A phenylalanine on one helix of the target, a phage-related protein, lies amid the site considered here, with glutamates farther along that helix, a strand beside it and a neighbouring helix that carries an arginine. The binder is a nanobody, numbered sequentially along its chain rather than by an antibody scheme. All structures and shifts in binding are computed from predicted interfaces, and none is measured.

Target sequence: MAQTRQILEANDNVTDTLREAMSHVPPHLAAGVAQKFTALFEMYEEGHDWKVPAQCNVEGDLEARRKFYALKVKQVRCYGWYYRGNFVISHYIYKKQQKLSKADTRAVQENYRAWLQTIGEENE

Starting nanobody: EVQLVESGGGLVEAGGSLRLSCVASGLILKYLAMAWFRQVPGQEREFVSHITAKDGDTYYADSVKGRFTISRDNAKNAMYLQMNELKPDDTAVYYCAADLVFNALLTEPSDYMFWGQGTQVTVSS

Backbone model:
């Protein structure tokens, strides 16, 4: 069967950011957070859209007219962007504050630019 | 809620085979990195084998290559370790482990968030 939707990771550091984010989750909630993320990934790959704003929401700009989004489970955020029907994970954070910081926005933007180079879409 | 449960351990003579199973509830194993570790009392947990999320690429400790095979059945939400040509040195408690990561090689116990309770494998000479 042809692939139509995948959850992908933009870089090799996504794992480290997930670990950092999860280290702030109270231990008794950690299993539930992981459970919900795997369910969200399955939902998307099976062709179902995430609920806005409860499960996923637009969070800012990458470049030009491109947006980035957050998947939300408790206080954990999974930032990423859509690409040809896939969702590409930039990194995770534990949301300590209500607002996204300028540093967090820059981190997504930097990961996006680096990822573009890996897929050969950035101009020389 | 979230559980990893190993089974299939037991007593077997050297040269024999066992098949370990790890069944998950509350987690969808397709999206998890999974591994087997083993532990002899008084020693640190030792990496045995790893299977990546989604693509299912496999990796083995040198001491078990060619004898052990890790696999995953996404439809049953289960992971397996087929252990052939067992040696007394394979005697240990075997643990399954999981982490919410896609395509990383994870060979250290500190890499894994979720753990089963273990199943004893004893290989007699």
């Amino acid at each position: 069967m042809a692939q139509t939707r995948q959850i992908l990771e933009a870089n090799d550091n996504v794992t480290d950011t997930l670990r950092e984010a999860m280290s702030h989750v109270p231990p008794h909630l950690a299993a539930g957070v992981a459970q919900k993320f795997t369910a969200l990934f399955e939902m998307y790959e099976e062709g179902h859209d995430w609920k806005v704003p409860a499960q996923c929401n637009v969070e800012g700009d990458l470049e030009a007219r491109r947006k980035f989004y957050a998947l939300k489970v408790k206080q954990v955020r999974c930032y990423g962007w859509y690409y040809r029907g896939n969702f590409v994970i930039s990194h995770y954070i534990y949301k300590k504050q209500q607002k996204l910081s300028k540093a967090d926005t820059r981190a997504v933007q930097e990961n996006y630019r680096a990822w573009l180079q890996t897929i050969g879409e950035e101009n020389e | 809620e979230v559980q990893l449960v190993e089974s299939g351990g037991g007593l077997v003579e050297a040269g024999g085979s066992l098949r370990l199973s790890c069944v998950a509830s509350g987690l969808i194993l397709k999206y998890l990195a999974m591994a087997w570790f083993r532990q002899v009392p008084g020693q640190e947990r030792e990496f045995v084998s790893h299977i990546t999320a989604k693509d299912g690429d496999t990796y083995y400790a040198d001491s078990v290559k060619g004898r052990f095979t890790i696999s995953r059945d996404n439809a049953k939400n289960a992971m397996y370790l087929q252990m052939n040509e067992l040696k007394p040195d394979d005697t240990a408690v075997y643990y399954c482990a999981a982490d919410l990561v896609f395509n990383a090689l994870l060979t250290e116990p500190s890499d894994y968030m979720f753990w089963g309770q273990g199943t004893q494998v004893t290989v007699s000479s």

Initially, the nanobody's CDR1 loop lies along target T38, F41, E42 and E45, while CDR3 stretches from the target strand at I7 to the helix bearing R19. Each candidate makes changes to the reference, the best nanobody so far, and is compared with it.

The first candidate is L27→K/F102→E. L27 in CDR1 grazes target A34, Q35 and T38, while F102 in CDR3 rests against target I7, E9 and F41 and hydrogen-bonds to E9 through its backbone. Predicted binding is greatly reduced, and no reliable complex emerges. A glutamate beside target E9 probably brings repulsion, though the lysine may also contribute.

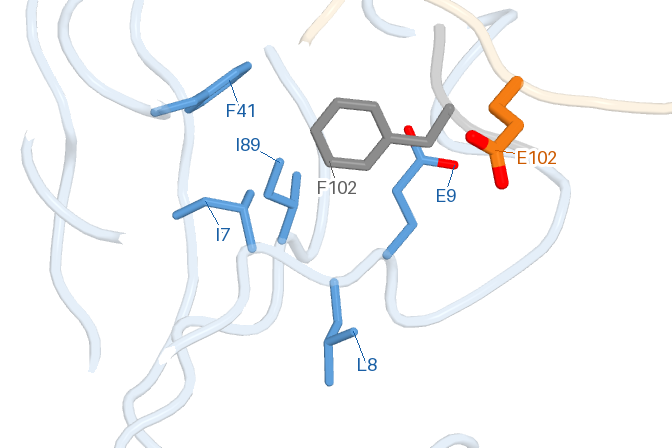
F102→E overlaid on the reference pose, with the old side chain gray, the new one orange and target I7, L8, E9, F41 and I89 blue. Dashes in these pictures mark polar contacts in a single prediction; only those that persist from model to model count as bonds in the text.

L100→I/V101→L alters two CDR3 neighbours: L100 sits against target L18, A34 and F37, and V101 against target T15. This candidate comes out behind in the prediction. Its placement is uncertain, but since both changes preserve hydrophobicity, shape seems to matter at one or both positions.

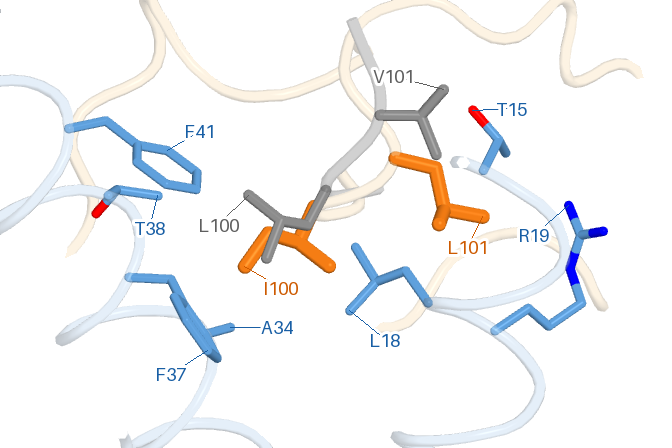
L100→I/V101→L with target T15, L18, R19, A34, F37, T38 and F41.

In L32→A/F102→K, the residues replaced are a leucine touching target T38 and the phenylalanine beside the target strand. The result is expected to be a much weaker binder and cannot be placed with confidence. Both charges at 102 have now fared badly, suggesting a nonpolar preference, although neither is tested alone.

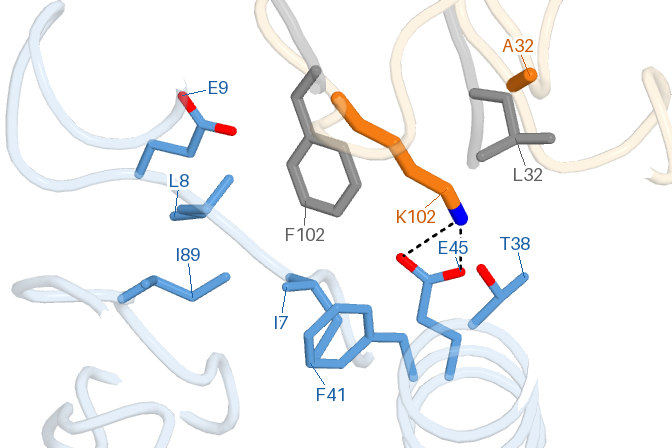
L32→A/F102→K near target I7, E9, T38 and F41.

Y31→N/K54→R involves two partners of target E45. Y31 hydrogen-bonds to it and also covers target T38, F41 and E42, while K54 in CDR2 forms a salt bridge with it and bonds to the target backbone at I7. The pair is expected to hurt badly, and the model settles on no pose. Arginine keeps the charge, so losing the broad tyrosine ring is the likelier cause.

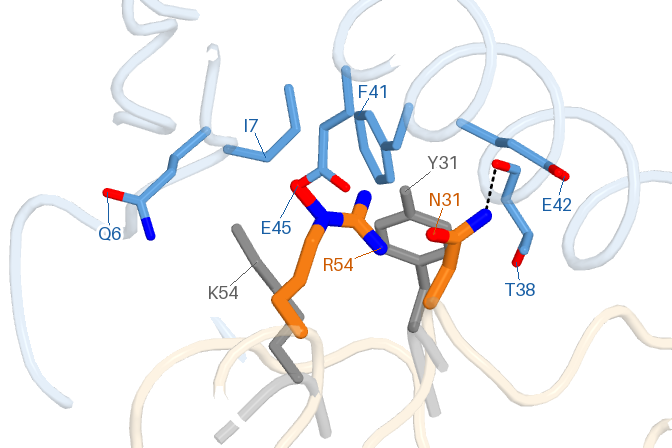
Y31→N/K54→R with target Q6, I7, T38, F41, E42 and E45.

L29→I changes a CDR1 residue that has no lasting contact with the target. Predicted binding is improved, and this becomes the reference. I29 makes no steady contact either, but nearby binder L27 now settles against target Q35. The branched side chain may act indirectly, by adjusting the loop's shape.

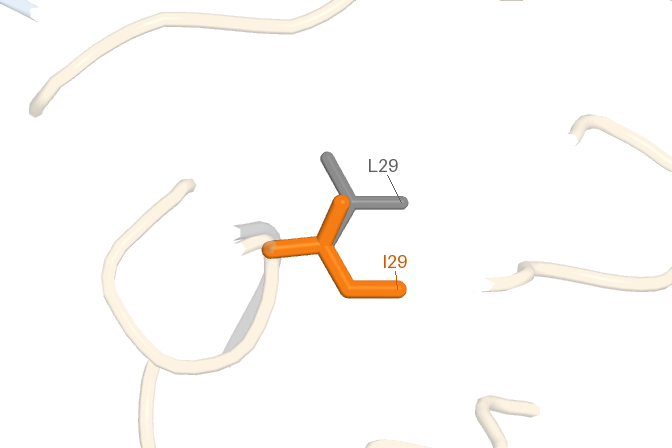
L29→I, with no target residue near enough to draw.

Next comes A104→P, at a CDR3 alanine that only brushes target T15. It falls far behind in the prediction, with no dependable pose. Proline restricts the backbone and removes an amide hydrogen, so it may distort the stretch that presents binder residues 100 to 102.

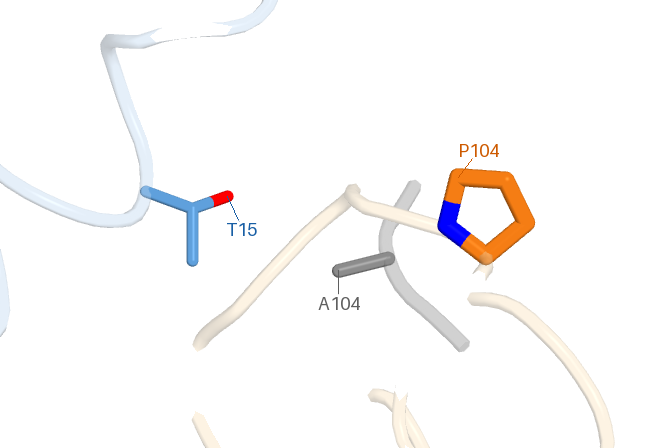
A104→P beside target T15.

L27→F/F114→Y enlarges two residues, L27 against target A34 and Q35, and F114 against target A31 and A34. A far weaker binder is expected, and its position on the target is unresolved. The small target alanines let side chains approach the helix closely, perhaps leaving little room for a new ring or hydroxyl.

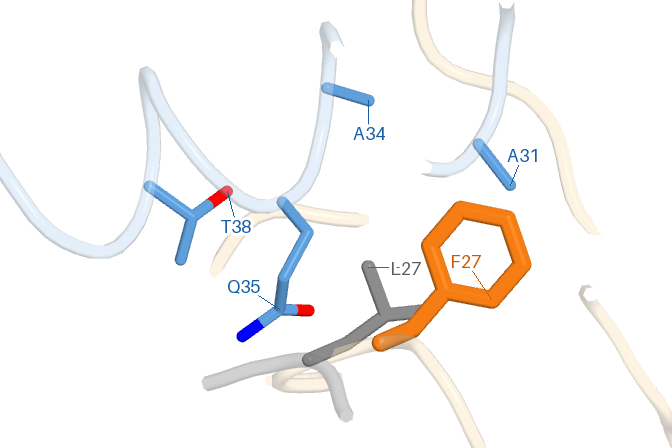
L27→F with target A31, A34, Q35 and T38.

D99→M/V101→T replaces an aspartate that forms a salt bridge with target R19 and the valine on target T15. The candidate comes out far ahead in the prediction, and both changes are carried forward. M99 lies against target L18, while T101 keeps the T15 contact and adds a hydrogen bond to it. Hydrogen bonds also appear from binder Y31 to target E42 and, as in the starting design, from the F102 backbone to target E9. Methionine plausibly covers nonpolar surface, and threonine offers a hydroxyl on a valine-like frame, but this comparison cannot divide the credit.

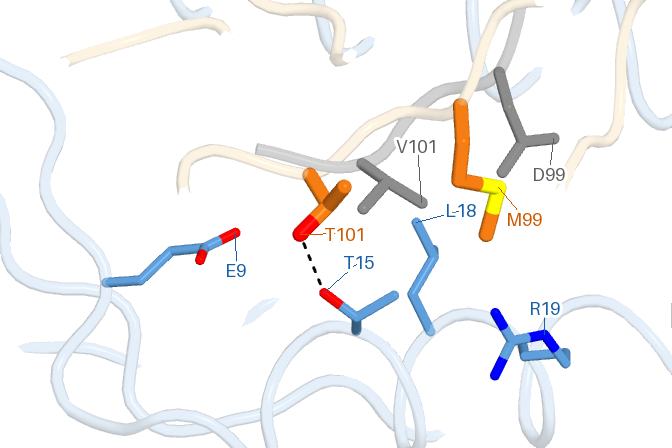
D99→M/V101→T with target E9, T15, L18 and R19.

M99→S/F102→L shrinks the methionine on target L18 and the phenylalanine on target I7, L8, E9 and F41. Together they are expected to hurt. S99 merely skims target T15, and L102 holds the strand but loses F41, while the backbone of binder S110 gains a bond to target R19. Either loss of packing could be responsible.

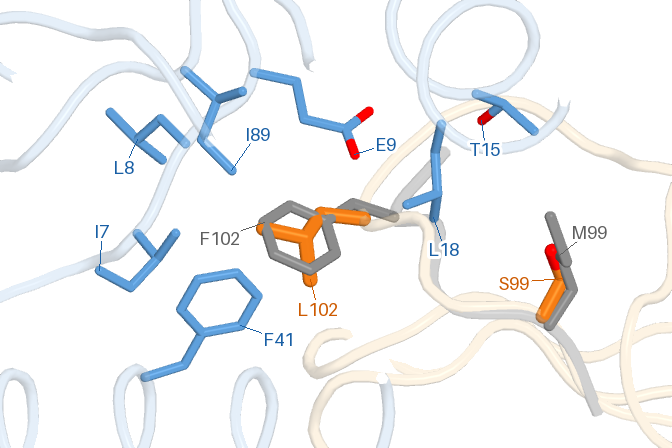
M99→S/F102→L near target I7, E9, T15, L18 and F41.

L100→F/F102→W adds bulk at L100, now against target L18, F37 and F41, and at F102 on the strand. Predicted binding is sharply reduced. F100 touches target L18, A34 and F37, while W102 keeps only I7 and F41, losing the backbone bond to E9. Binder I28 leaves target T38, binder K30 loses its salt bridge to target E45, and binder D111 nears the like-charged target D16. The larger rings seem to shift the whole nanobody.

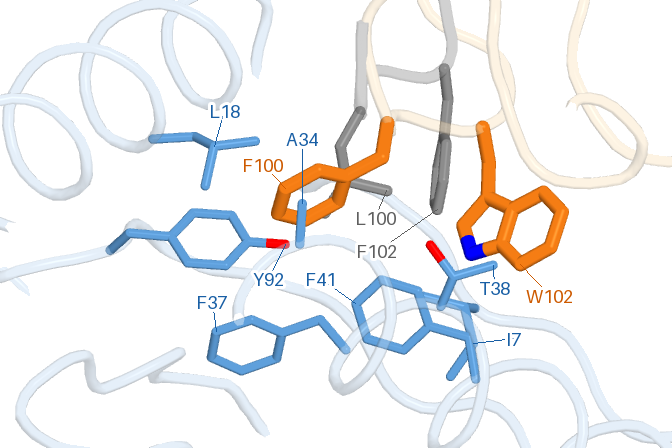
L100→F/F102→W near target I7, L18, A34, F37 and F41.

F102→L/E108→R revisits leucine at the strand, now with a charge reversal at a CDR3 residue lacking any steady target contact. This is expected to be a stronger binder and becomes the reference. L102 packs against target I7, L8 and E9 and keeps the backbone bond, while R108 finds no stable partner. The contacts do not explain the gain, but it suggests that serine was the liability in M99→S/F102→L.

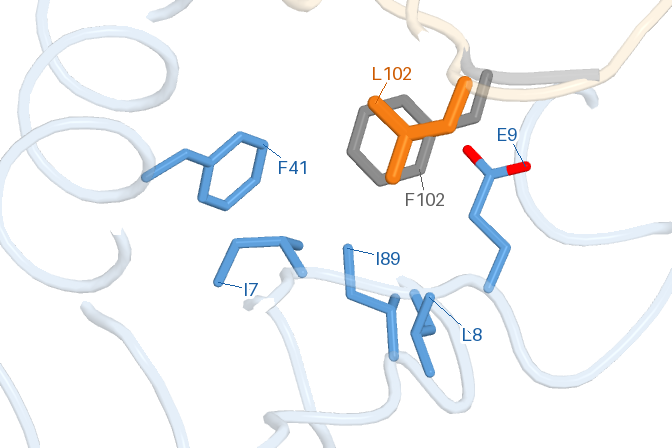
F102→L with target I7, L8, E9, F41 and I89.

L100→Y changes only the leucine nestled among target L18, F37 and F41. It is expected to hurt a great deal. The tyrosine keeps those partners, adds target T38 and Y92, and hydrogen-bonds to Y92. Elsewhere, however, binder V2 loses target Q35, I28 its backbone bond to target T38, and K30 its salt bridge to target E42. An oversized residue can apparently gain local contacts while prying the rest of an interface loose.

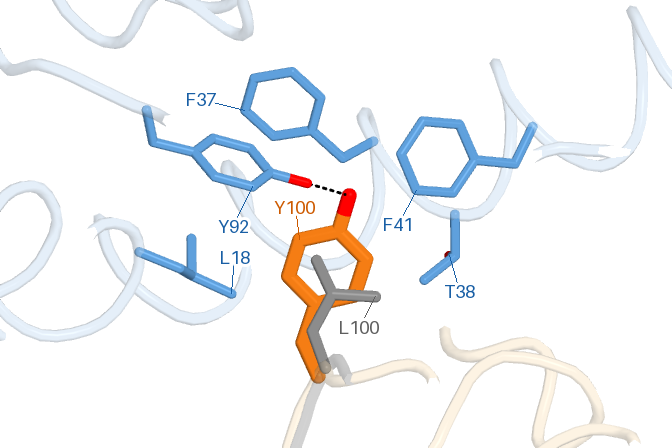
L100→Y with target L18, F37, T38, F41 and Y92.

L32→W/L102→M replaces one leucine that now scarcely reaches target T38 and another lying along the target strand. The prediction puts it far behind. W32 meets target A34 and hydrogen-bonds to T38, while M102 trades target L8 for F41. Binder L27 loses target A34 and Q35, and I28 its bond to target T38, which hints that tryptophan crowds CDR1 off the helix.

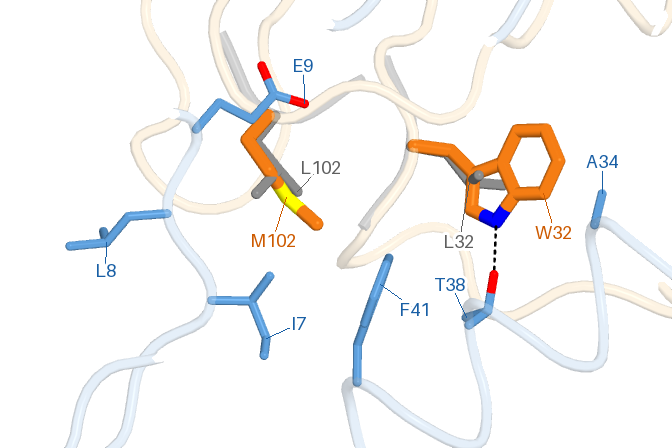
L32→W/L102→M with target I7, L8, E9, A34, T38 and F41.

A53→G/D55→G removes two CDR2 side chains, neither in regular contact with the target. Predicted binding is essentially unchanged, and the reference stays. The glycines form no lasting contacts either, so these side chains probably contribute little to the interface.

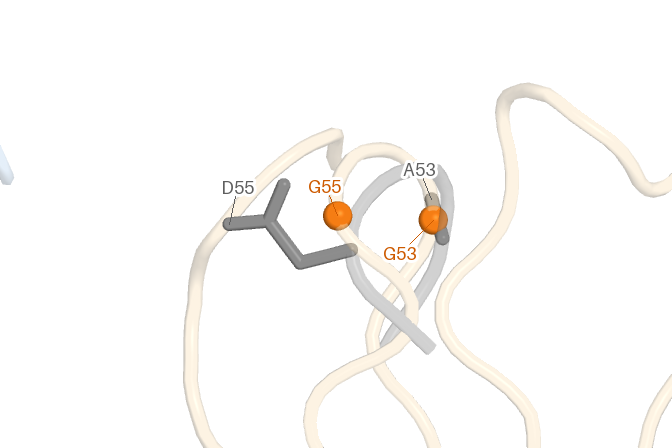
A53→G/D55→G, with no target residue within drawing range.

K30→M/Y31→N acts where binder K30 forms salt bridges with target E42 and E45, and Y31 hydrogen-bonds to both while covering target T38 and F41. A much weaker binder is expected, with no trustworthy pose. The glutamates presumably lose both a countercharge and a well-placed donor. This echoes the earlier candidate with N31, though neither isolates that change.

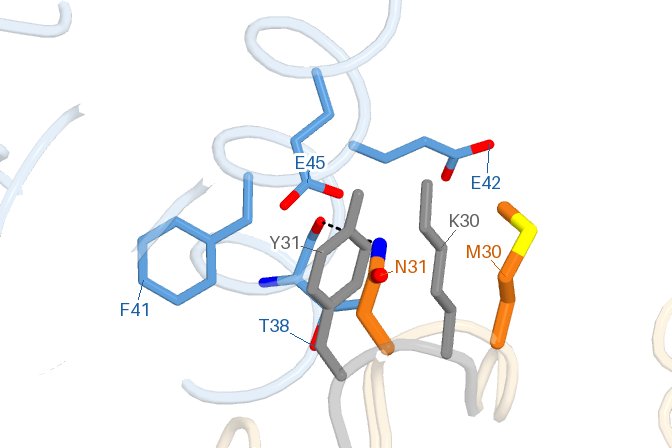
K30→M/Y31→N with target T38, F41, E42 and E45.

L106→P puts proline in place of a CDR3 leucine that lightly touches target R19. It comes out about level in the prediction and is not kept. P106 has no persistent contact, while binder N103 gains a backbone hydrogen bond to target E9. The loop appears to accommodate proline here much more readily than at 104.

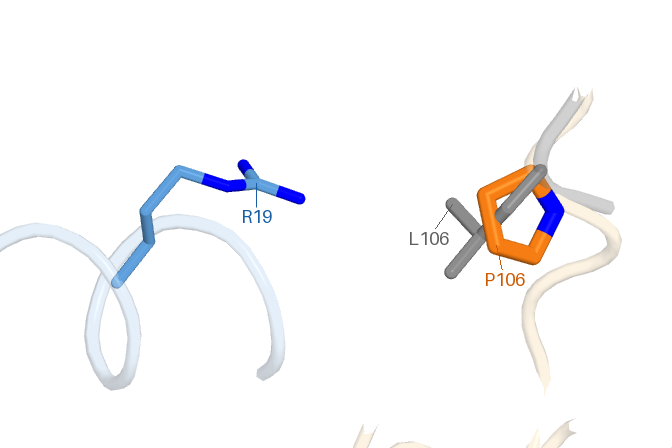
L106→P beside target R19.

L27→N/L102→R puts polar side chains where leucines meet target A34 and Q35 on the helix and I7, L8 and E9 on the strand. Predicted binding is strongly reduced, and the complex is left uncertain. Arginine could in principle pair with target E9, but lost nonpolar packing at one or both positions probably outweighs any such attraction.

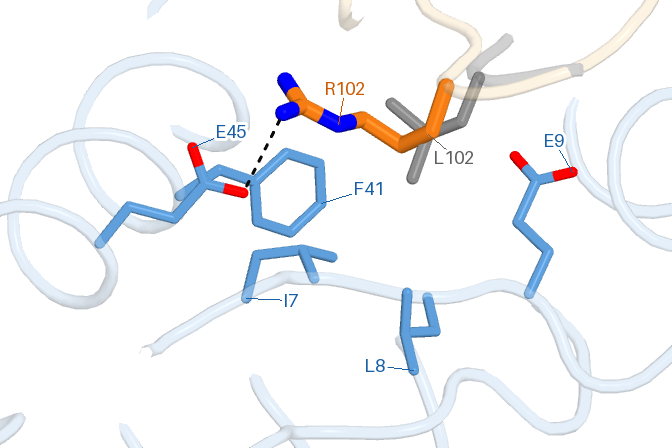
L102→R with target I7, L8, E9, F41 and E45.

M99→D restores the original aspartate where methionine now lies across target T15, L18 and R19. This change is expected to hurt severely. The salt bridge to R19 returns and binder L32 meets target T38, but binder V2 loses target Q35, and K30 and Y31 each lose a bond to target E42. With T101 held constant, the comparison isolates position 99, where methionine's packing appears to be worth much more than the charge pair.

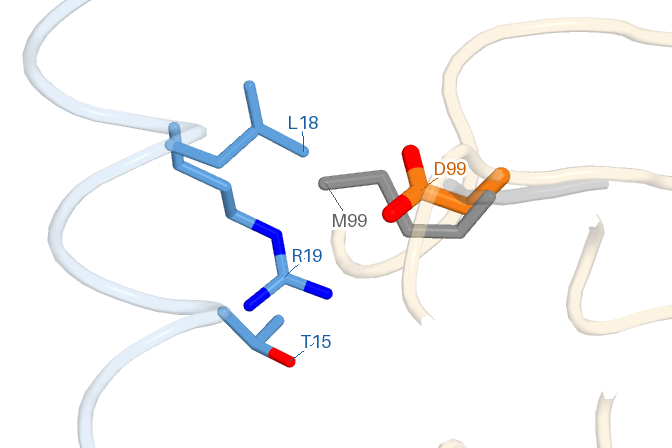
M99→D with target T15, L18 and R19.

The best design overall carries L29→I/D99→M/V101→T/F102→L/E108→R. Its interface is confidently modelled, and it is expected to be a far stronger binder than the starting nanobody.

Final sequence: EVQLVESGGGLVEAGGSLRLSCVASGLIIKYLAMAWFRQVPGQEREFVSHITAKDGDTYYADSVKGRFTISRDNAKNAMYLQMNELKPDDTAVYYCAAMLTLNALLTRPSDYMFWGQGTQVTVSS

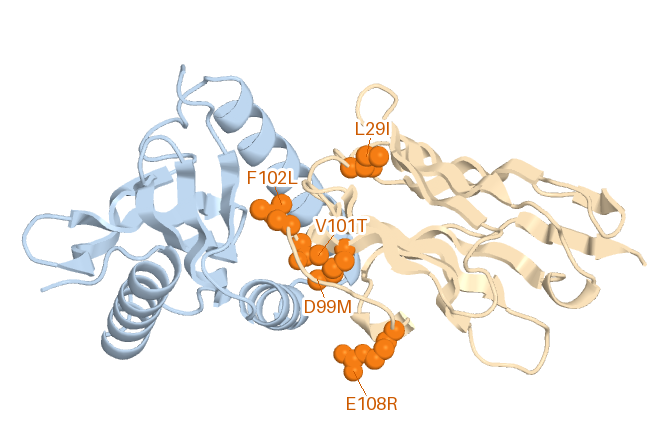
The whole final complex, with the target pale blue, the nanobody pale orange and side chains that differ from the start as orange spheres.

Against this target, the predictions favor a closely fitted, mostly nonpolar run in CDR3. That means methionine at 99 across target T15, L18 and R19, leucine at 100 among target L18, F37 and F41, and leucine or phenylalanine at 102, with its backbone bonded to target E9. Threonine at 101 suits target T15, though its separate contribution is untested, as is that of binder R108.

In CDR1 they favor lysine at 30 and tyrosine at 31 facing target E42 and E45, leucine at 27, isoleucine at 29, and an intact backbone bond from I28 to target T38. Binder K54 and D111 supply further salt bridges, to target E45 and R19 respectively, while binder M113 and F114 cover target M22, A31 and A34.

The predictions argue against aspartate at 99, aromatic rings at 100 and proline at 104. Paired changes also cast doubt on charge at 102, asparagine at 31, polar or aromatic residues at 27, and tryptophan at 32 or 102. Throughout, they favor side chains that let CDR1 and CDR3 stay seated together over bulkier ones that add contacts in a single spot.